A binder for this serine/threonine protein phosphatase faces a mixed surface, where acidic side chains lie close to aromatic and aliphatic ones. Nonpolar groups reward a close fit that excludes water, while carboxylates are costly to bury without a polar partner, and one small protein has to accommodate both.

The target sequence is: MPPESWIEHRRPGDRERLGWIRPDGDGFVAHDALGREATGTVDWLTAEEALEERGLHWLADLYQLDLPDGTRERVRIVEVTPERVVVKVDDFGAVDVVTASYVLPFPAPDTLRPFEGDASTFEGGLLPA

The starting minibinder, 63 residues long, is: SNMTEKQQTSIVKQILTTNRLDRLDIILKYVSKELAEKGLRKYRPKMSEEFYEIVKKAIREVQ

Structure prediction before any mutation:
């Protein structure tokens, strides 16, 4: 759950939640839809504009998740709420493959990061889990 | 809310001096009536007449 001091920020037109803005020192810090810091300490309108510019499309990107046993999974985000983030191991488009899901805390832990691998090695998107 | 007086003053300054009517609700929700009224007087020269009258009415109606 986000702290009560975090002020929810929604896109004016469709009211989609873009993230939160929290007080910090003499200014504010924007937190994105995963609850992670999107800015340093900035003024209020700058924090709002940063969240509006980022939007939400990046949630559909590919991610990597570091697991406690030292392995790393290639995942996609399938749910984001103020209570949790759920990711699913990428199935590479394979419709008959059931892949694992992981329930992560909110804010998302730093073990969840944008995927940095070479996407060209997955031409066709069909690699075994 | 957890905002300091300095943070509240910064919000009021930014919203009033830029005439952001679409952000008036932030002032009404998170800024004390006293600080909002001080800002209204201080930043009046930067506010259009229409914006000023709307904000003044809204702040006055806060208990």
């Amino acid at each position: 759950m986000p702290p009560e001091s975090w002020i929810e920020h929604r896109r004016p037109g469709d009211r989609e939640r873009l993230g939160w803005i929290r007080p910090d020192g003499d200014g504010f810090v924007a937190h994105d839809a995963l609850g992670r810091e999107a800015t340093g300490t900035v003024d209020w309108l700058t924090a709002e504009e940063a969240l509006e510019e980022r939007g939400l499309h990046w949630l559909a990107d590919l991610y990597q998740l570091d697991l406690p046993d030292g392995t790393r999974e290639r995942v996609r985000i399938v749910e984001v709420t103020p209570e949790r983030v759920v990711v699913k191991v990428d199935d590479f488009g394979a419709v008959d493959v059931v892949t694992a899901s992981y329930v992560l805390p909110f804010p998302a832990p730093d073990t969840l990061r944008p995927f940095e691998g070479d996407a060209s090695t997955f031409e066709g998107g069909l690699l075994p889990a | 809310s957890n905002m300091t007086e300095k943070q509240q003053t910064s919000i009021v300054k930014q919203i009033l001096t830029t005439n952001r009517l679409d952000r008036l609700d932030i002032i009404l929700k998170y800024v004390s009536k006293e600080l909002a009224e001080k800002g209204l007087r201080k930043y009046r020269p930067k506010m259009s007449e229409e914006f000023y009258e709307i904000v003044k009415k809204a702040i006055r109606e806060v208990q």

All structures and binding effects described here are computed, and none has been measured. Each mutant is built from and compared with the parent sequence, meaning the best design so far. Substitutions are always in the binder. The starting design has no reliably predicted binding mode, so its contacts cannot be assigned.

## Mutant 1: positions 11, 20 and 23

Ile11→Gln puts an amide in the first helix, while Arg20→Gln and Arg23→Lys alter the following loop. The mutant is a poorer predicted binder and is dropped. It too lacks a dependable placement on the target, so contacts offer no explanation.

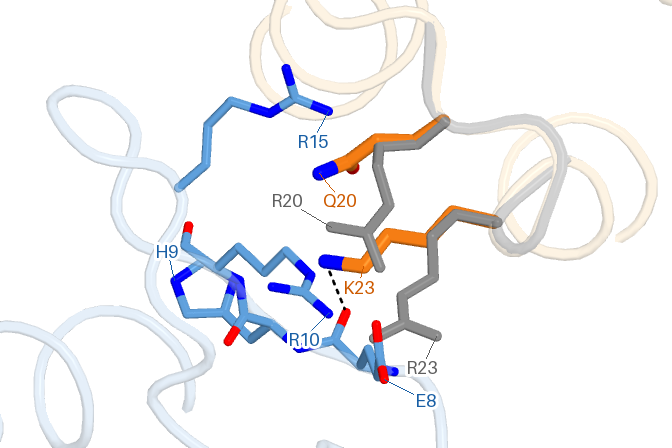
Arg23→Lys and Arg20→Gln near target Glu8, His9, Arg10 and Arg15, with the old binder laid onto the new pose (old side chains gray, new ones orange, target residues blue). Throughout, dashed lines are the polar contacts of just the one model drawn; the text follows the consensus of the predictions, so the two can differ.

## Mutant 2: positions 23, 26 and 30

Arg23→Tyr in the loop joins Ile26→Phe and Tyr30→Trp in the second helix, all replacing residues with no assignable partners. Predicted affinity decreases, and the parent sequence stays. The added aromatic bulk yields no defined complex, and the individual effects cannot be separated.

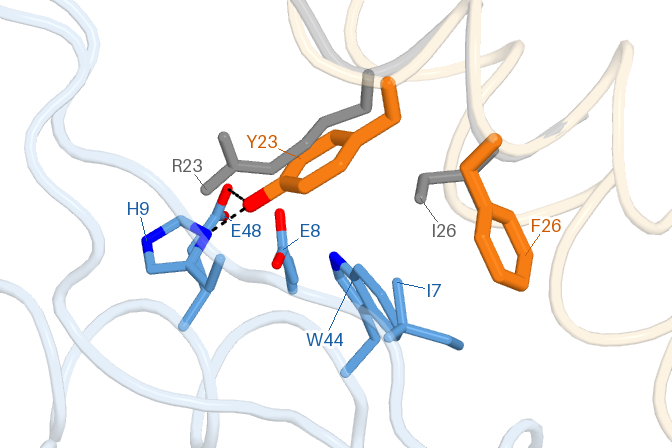
Arg23→Tyr and Ile26→Phe near target Ile7, His9, Trp44 and Glu48, with the old binder laid onto the new pose.

## Mutant 3: positions 18, 26 and 48

Thr18→Arg in the first helix, Ile26→Val in the second and Ser48→Thr in a later loop again replace residues whose contacts are unknown. The result is a large predicted gain, and all three enter the parent sequence.

A defined interface now appears. Arg18 lies against target Leu45 and forms a salt bridge with target Glu48, Val26 nestles against target Ile7 and Trp44, and Thr48 has no persistent partner. Arginine plausibly suits this mixed patch by combining a hydrocarbon stem with a charged tip, but no single substitution can take the credit.

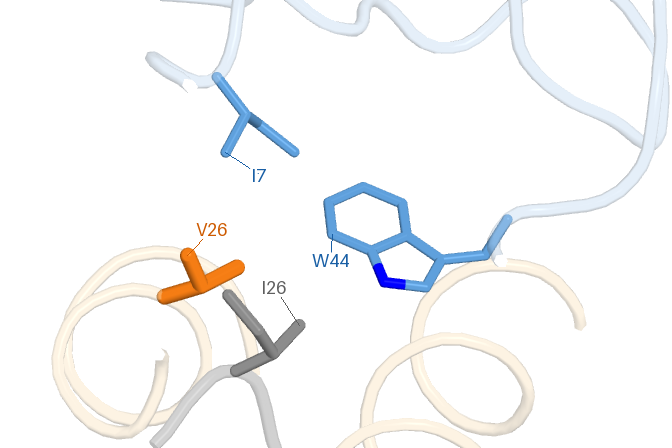
Ile26→Val beside target Ile7 and Trp44.

## Mutant 4: position 23

Arg23→Thr shortens a loop residue that rests on target His9 and hydrogen-bonds to the backbone of target Glu8. This is predicted to impair binding, so arginine stays. Thr23 only grazes target His9 and Glu48, suggesting that it lacks the reach to replace the lost interactions.

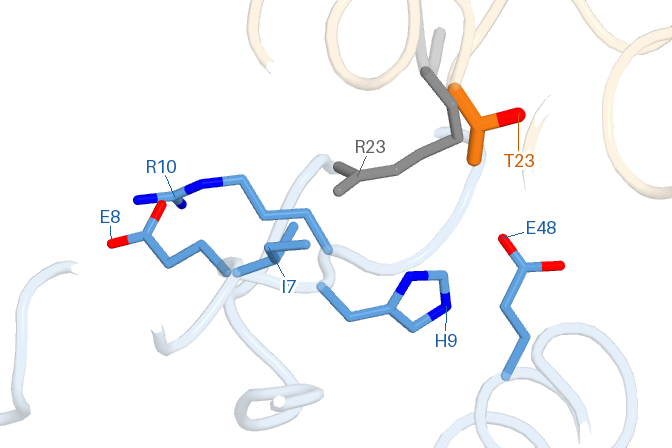
Arg23→Thr near target Glu8, His9 and Glu48.

## Mutant 5: position 14

Gln14→Val changes a first-helix residue that lies against target Trp44 and Leu45. Predicted affinity decreases sharply, and the substitution is discarded. No reliable binding mode remains. Although the neighbors are nonpolar, valine branches right beside the backbone and may crowd them or strain the helix.

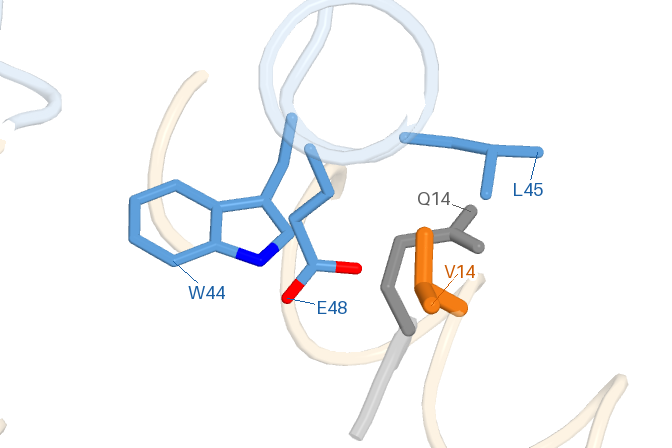
Gln14→Val beside target Trp44, Leu45 and Glu48.

## Mutant 6: position 60

Arg60→Glu reverses a charge in the fourth helix, at a residue with no lasting target contact. Predicted binding is essentially unchanged, and the parent sequence is kept. Glu60 also stays clear of the target, probably too far away for its charge to matter.

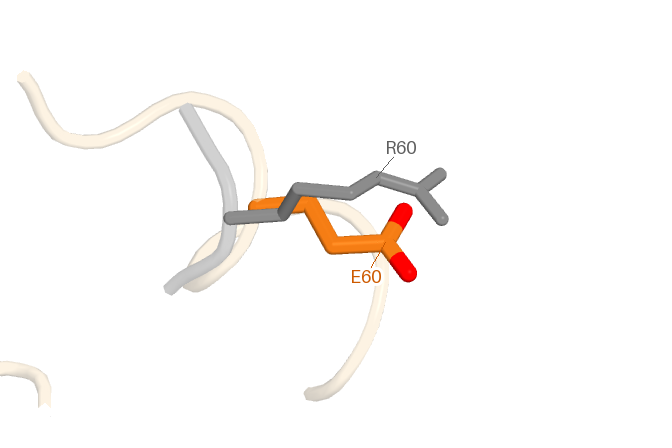
Arg60→Glu, with no target residue close enough to be drawn.

## Mutant 7: positions 7, 18 and 22

Gln7→Thr, Arg18→Met and Asp22→Asn are combined. Gln7 hydrogen-bonds to the backbone of target Gly25 and Gly27 while touching target Pro23, Asp26 and Phe28. Arg18 meets target Leu45 and Glu48, and Asp22 rests on target Pro12.

The calculation strongly disfavors this mutant, which is set aside. Its placement becomes uncertain. Threonine may be too short for glutamine's hydrogen bonds, and methionine cannot form a salt bridge, but the blame cannot be apportioned.

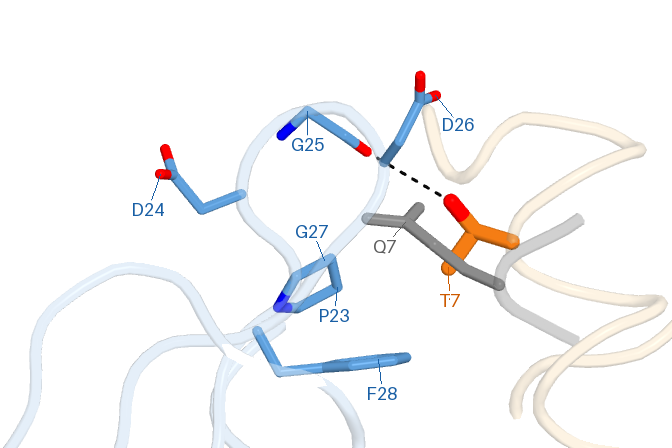
Gln7→Thr beside target Pro23, Gly25, Asp26, Gly27 and Phe28.

## Mutant 8: position 23

Arg23→Met replaces the side chain that meets target His9 and the target Glu8 backbone. The mutant is a much better predicted binder and becomes the parent sequence.

Met23 packs against target Trp44 and Glu48, and binder Tyr30 gains a hydrogen bond to the backbone of target Trp6. Methionine is long and flexible where threonine is short, and it is easier to bury than arginine. That may let it fit against the tryptophan ring and the glutamate's hydrocarbon stem.

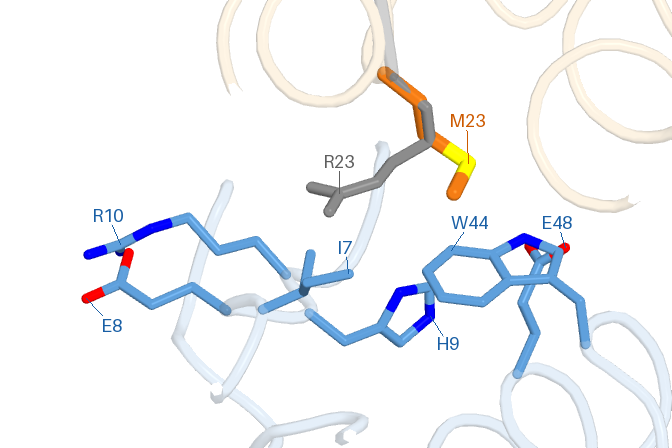
Arg23→Met among target Glu8, His9, Trp44 and Glu48.

## Mutant 9: position 11

Ile11→Leu moves a branch point in a residue seated against target Phe28 and Trp44. A large predicted loss follows, so isoleucine is retained. The model no longer settles on a binding mode. Since the two residues are isomers, this aromatic patch appears sensitive to shape as well as hydrophobicity.

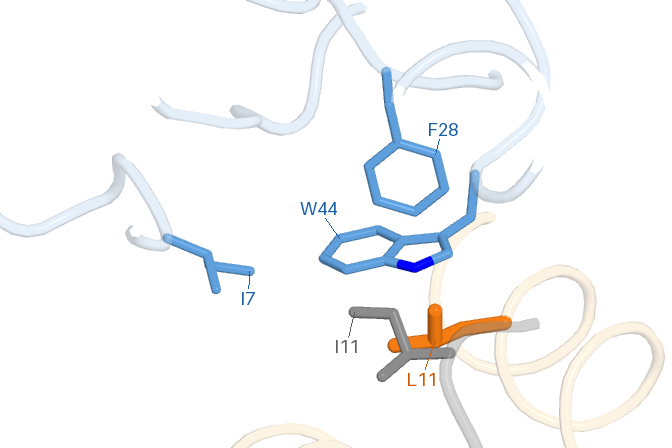
Ile11→Leu near target Ile7, Phe28 and Trp44.

## Mutant 10: position 6

Lys6→Glu reverses the charge of a first-helix residue that only brushes target Asp26. It is predicted to impair binding severely and is rejected. The complex becomes ill-defined, possibly through repulsion between the carboxylates, since charges can interact without close packing.

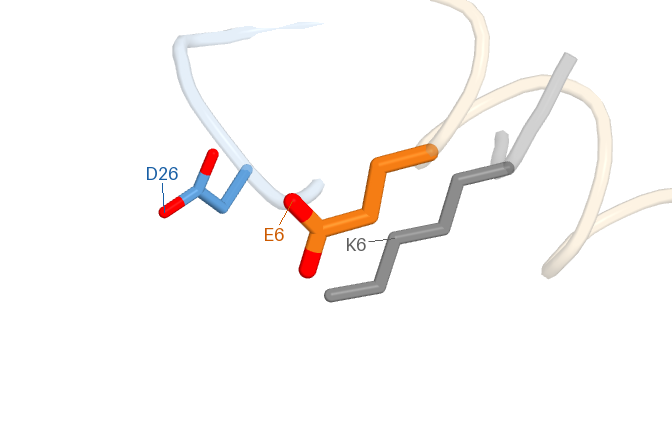
Lys6→Glu near target Asp26.

## Mutant 11: positions 10, 44 and 59

Ser10→Ala removes a hydroxyl from a residue lightly touching target Phe28 and Trp44. Arg44→Ser and Ile59→Leu, in the binder's third and fourth helices, replace residues with no steady target partners. Predicted affinity falls steeply, and none is kept. No dependable binding mode survives, and the parent's sparse contacts at these positions do not explain why.

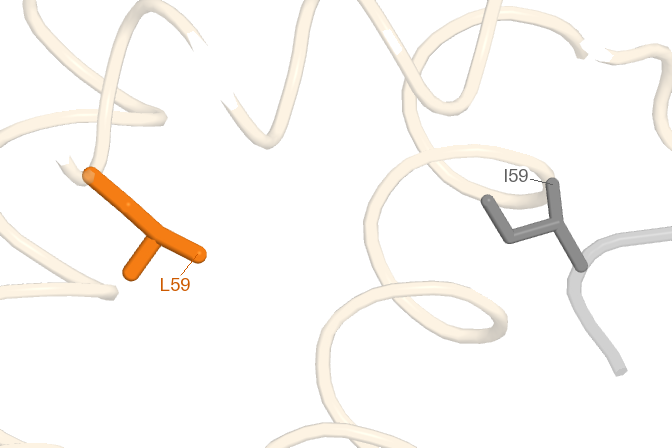
Ile59→Leu, with the variant laid onto the earlier design's pose and no target residue close enough to be drawn.

## Mutant 12: position 14

Gln14→Gly removes the side chain lying against target Trp44 and Leu45. The calculation favors the change, and it joins the parent sequence.

Gly14 barely meets the target, but contacts shift elsewhere. Binder Thr4 gains a hydrogen bond to target Asp26, Gln7 packs on target Gly27, and Met3 trades target Ile7 for Phe28. Binder Arg20 loses a salt bridge to target Glu48, and Asp22 a backbone hydrogen bond to target Arg15. Glycine usually destabilizes helices, but here the extra room may let the helix seat better, which also fits the result with valine.

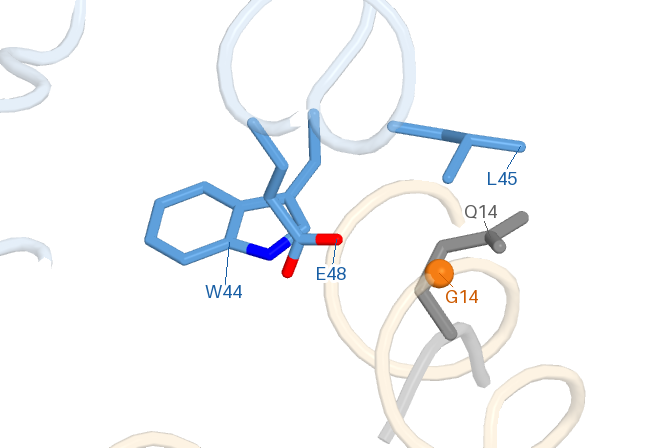
Gln14→Gly beside target Trp44, Leu45 and Glu48.

## Mutant 13: position 11

Ile11→Arg introduces a charge at the position facing target Phe28 and Trp44. This mutant is a far poorer predicted binder and goes no further.

Arg11 still touches both rings, and binder Arg20 regains target Glu48. However, Thr4 loses its hydrogen bond to target Asp26, and Tyr30 leaves target Ile7. As with leucine, altered shape may disturb the fit, here with the added cost of partly burying a charge.

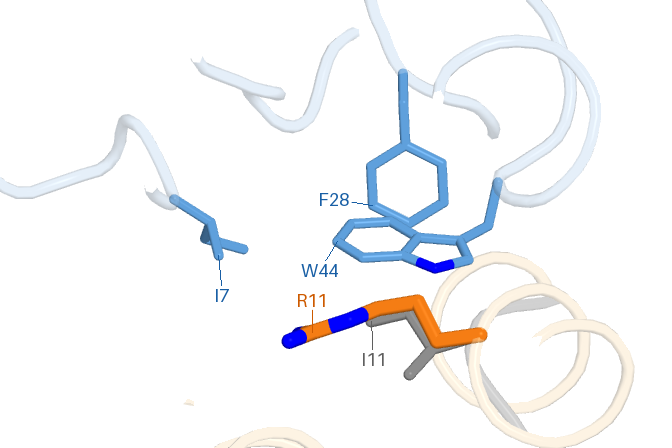
Ile11→Arg near target Ile7, Phe28 and Trp44.

## Mutant 14: positions 4, 10 and 30

Thr4→Arg, Ser10→Asp and Tyr30→Met come together. In the parent sequence, Thr4 hydrogen-bonds to target Asp26, Ser10 now hydrogen-bonds to the target Trp44 backbone, and Tyr30 leans on target Ile7. The predicted loss is large, and the set is discarded. The binder has no trustworthy placement, perhaps because several anchors change at once.

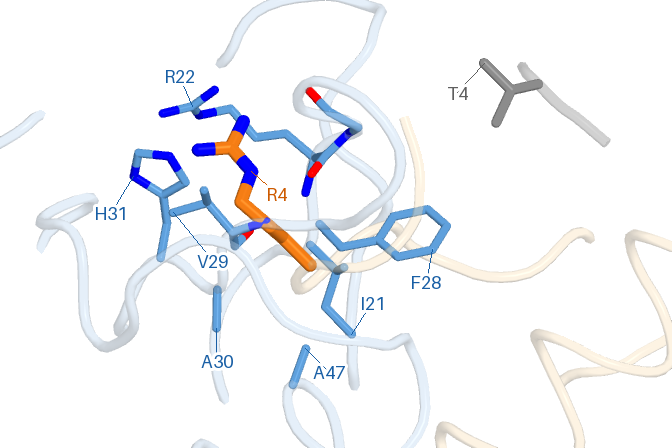
Thr4→Arg near target Ile21, Arg22, Pro23 and Phe28, with the variant laid onto the earlier design's pose.

## Mutant 15: position 18

Arg18→Lys swaps the cation that lies on target Leu45 and pairs with target Glu48 and Glu52. Predicted affinity holds about level, and arginine remains. Lys18 keeps the leucine contact but not the salt bridges, while binder Arg20 picks up target Glu48 and leaves target Pro12. The neighboring arginine may be compensating.

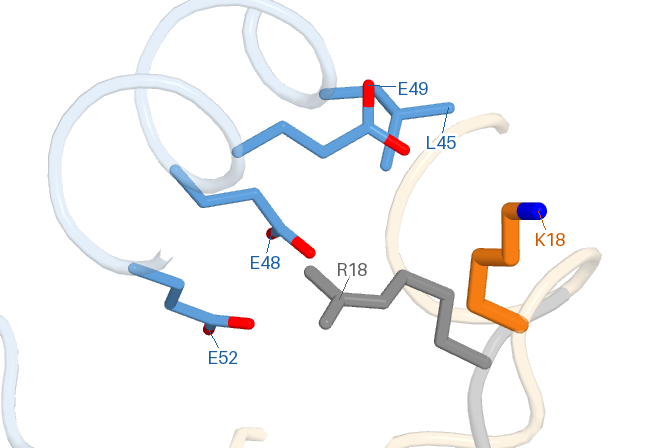
Arg18→Lys near target Leu45, Glu48, Glu49 and Glu52.

## Mutant 16: positions 3, 10 and 23

Met3→Trp, Ser10→Val and Met23→His are made together. Met3 touches target Pro23 and Phe28, Ser10 bonds to the target Trp44 backbone, and Met23 now lies against target His9 and Glu48. The combination is strongly disfavored by the calculation and is not adopted.

Trp3 adds target Ile7, Val10 meets target Phe28 and Asp43, and His23 hydrogen-bonds to target His9 and touches Trp44. These new contacts may not repay the lost serine hydrogen bond or methionine's flexible fit, though the cause is not isolated.

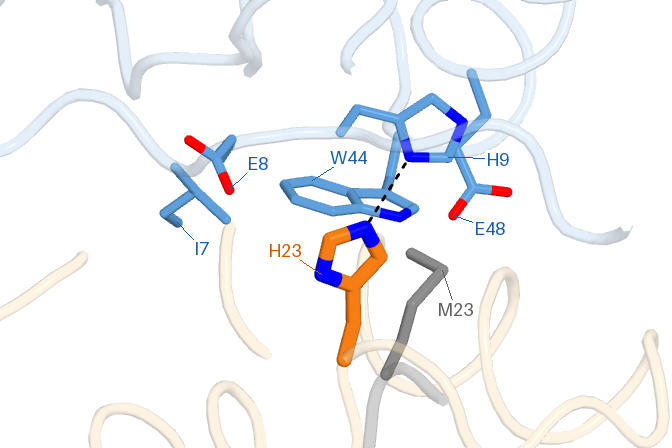
Met23→His among target Ile7, His9, Trp44 and Glu48.

## Mutant 17: positions 4, 6 and 7

Thr4→Met, Lys6→Asp and Gln7→Arg alter residues that all contact target Asp26. Gln7 also bonds to the backbone of target Gly25 and Gly27 and touches target Phe28. Predicted affinity decreases greatly, leaving the parent sequence in place. No clear binding mode is found. An acid at position 6 may again repel target Asp26, but disrupted hydrogen bonds could matter as much.

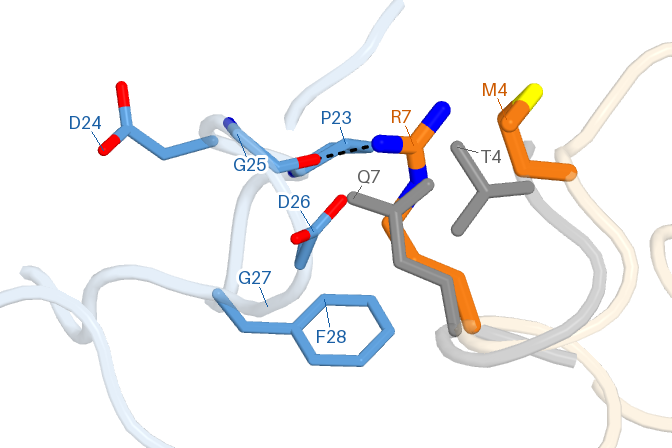
Gln7→Arg and Thr4→Met beside target Gly25, Asp26, Gly27 and Phe28.

## Mutant 18: position 15

Ile15→Ala trims a first-helix residue that only skims target Trp44 and Glu48. The outcome is a predicted loss, and isoleucine stays. Ala15 has no steady target contact. Binder Met23 leaves target His9, and Arg20 exchanges target Pro12 for Glu48, suggesting that Ile15 helps position the binder's loop.

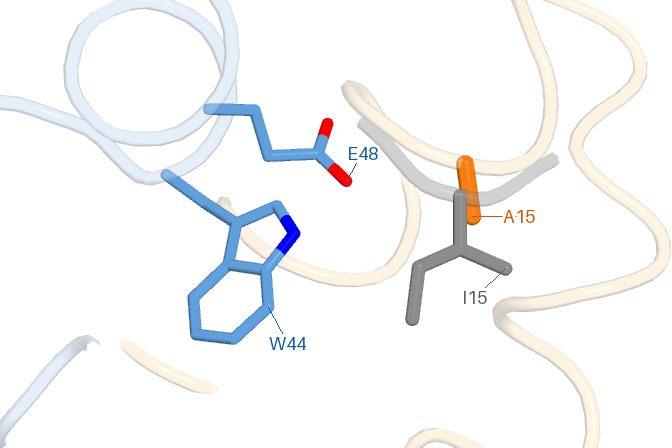
Ile15→Ala near target Trp44 and Glu48.

## Mutant 19: position 10

Ser10→Tyr enlarges the residue that hydrogen-bonds to the target Trp44 backbone. The mutant is a poorer predicted binder and is not carried forward. Tyr10 packs against target Phe28 and Asp43 without that bond, probably because its hydroxyl sits too far from the helix.

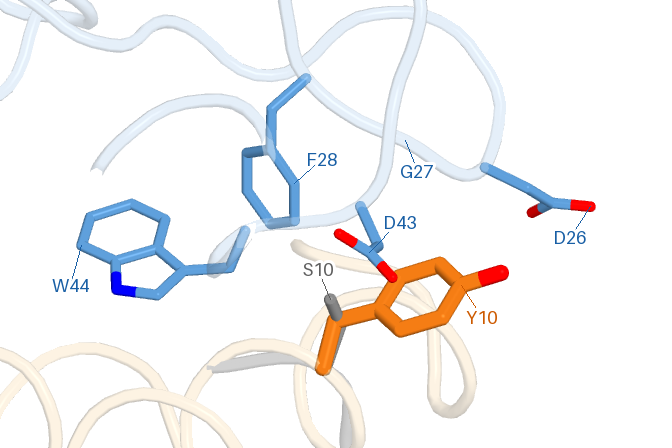
Ser10→Tyr near target Phe28, Asp43 and Trp44.

## The resulting design

The best design is mutant 12, which carries Gln14→Gly, Thr18→Arg, Arg23→Met, Ile26→Val and Ser48→Thr. It is a far better predicted binder than the starting design, with a confidently modelled interface.

Its sequence is: SNMTEKQQTSIVKGILTRNRLDMLDVILKYVSKELAEKGLRKYRPKMTEEFYEIVKKAIREVQ

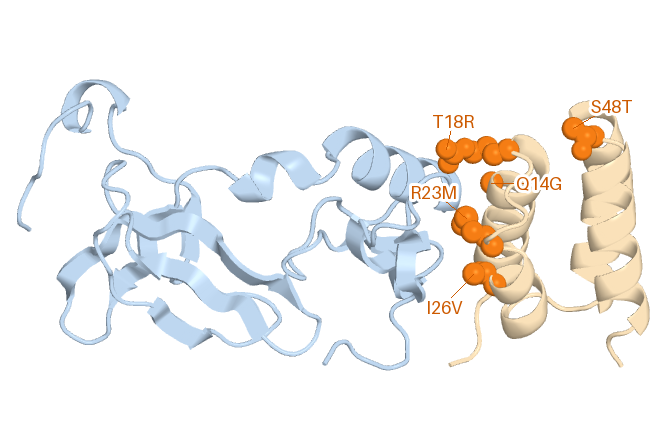
The whole final complex, with the target pale blue, the binder pale orange and the side chains that differ from the start as orange spheres.

## What the predictions favor

The predictions favor closely fitted nonpolar side chains around target Phe28 and Trp44. Binder Ile11 contacts both and is preferred to leucine or arginine, with Met3, Val26 and Tyr30 extending the packing toward target Pro23 and Ile7. Position 23 does best with a long, flexible, uncharged methionine, position 14 with glycine, and position 15 with isoleucine over alanine.

Polar residues frame this core. Binder Thr4, Lys6 and Gln7 engage the target loop around Asp26, and the small Ser10 reaches the target Trp44 backbone. Binder Arg18 and Arg20 pair with the acidic helix bearing target Glu48 and Glu52, with lysine about as good at position 18, while binder Asp22 pairs with target Arg15. The calculations argue against an acid at position 6, a bulky ring at 10, valine at 14 and a short threonine at 23.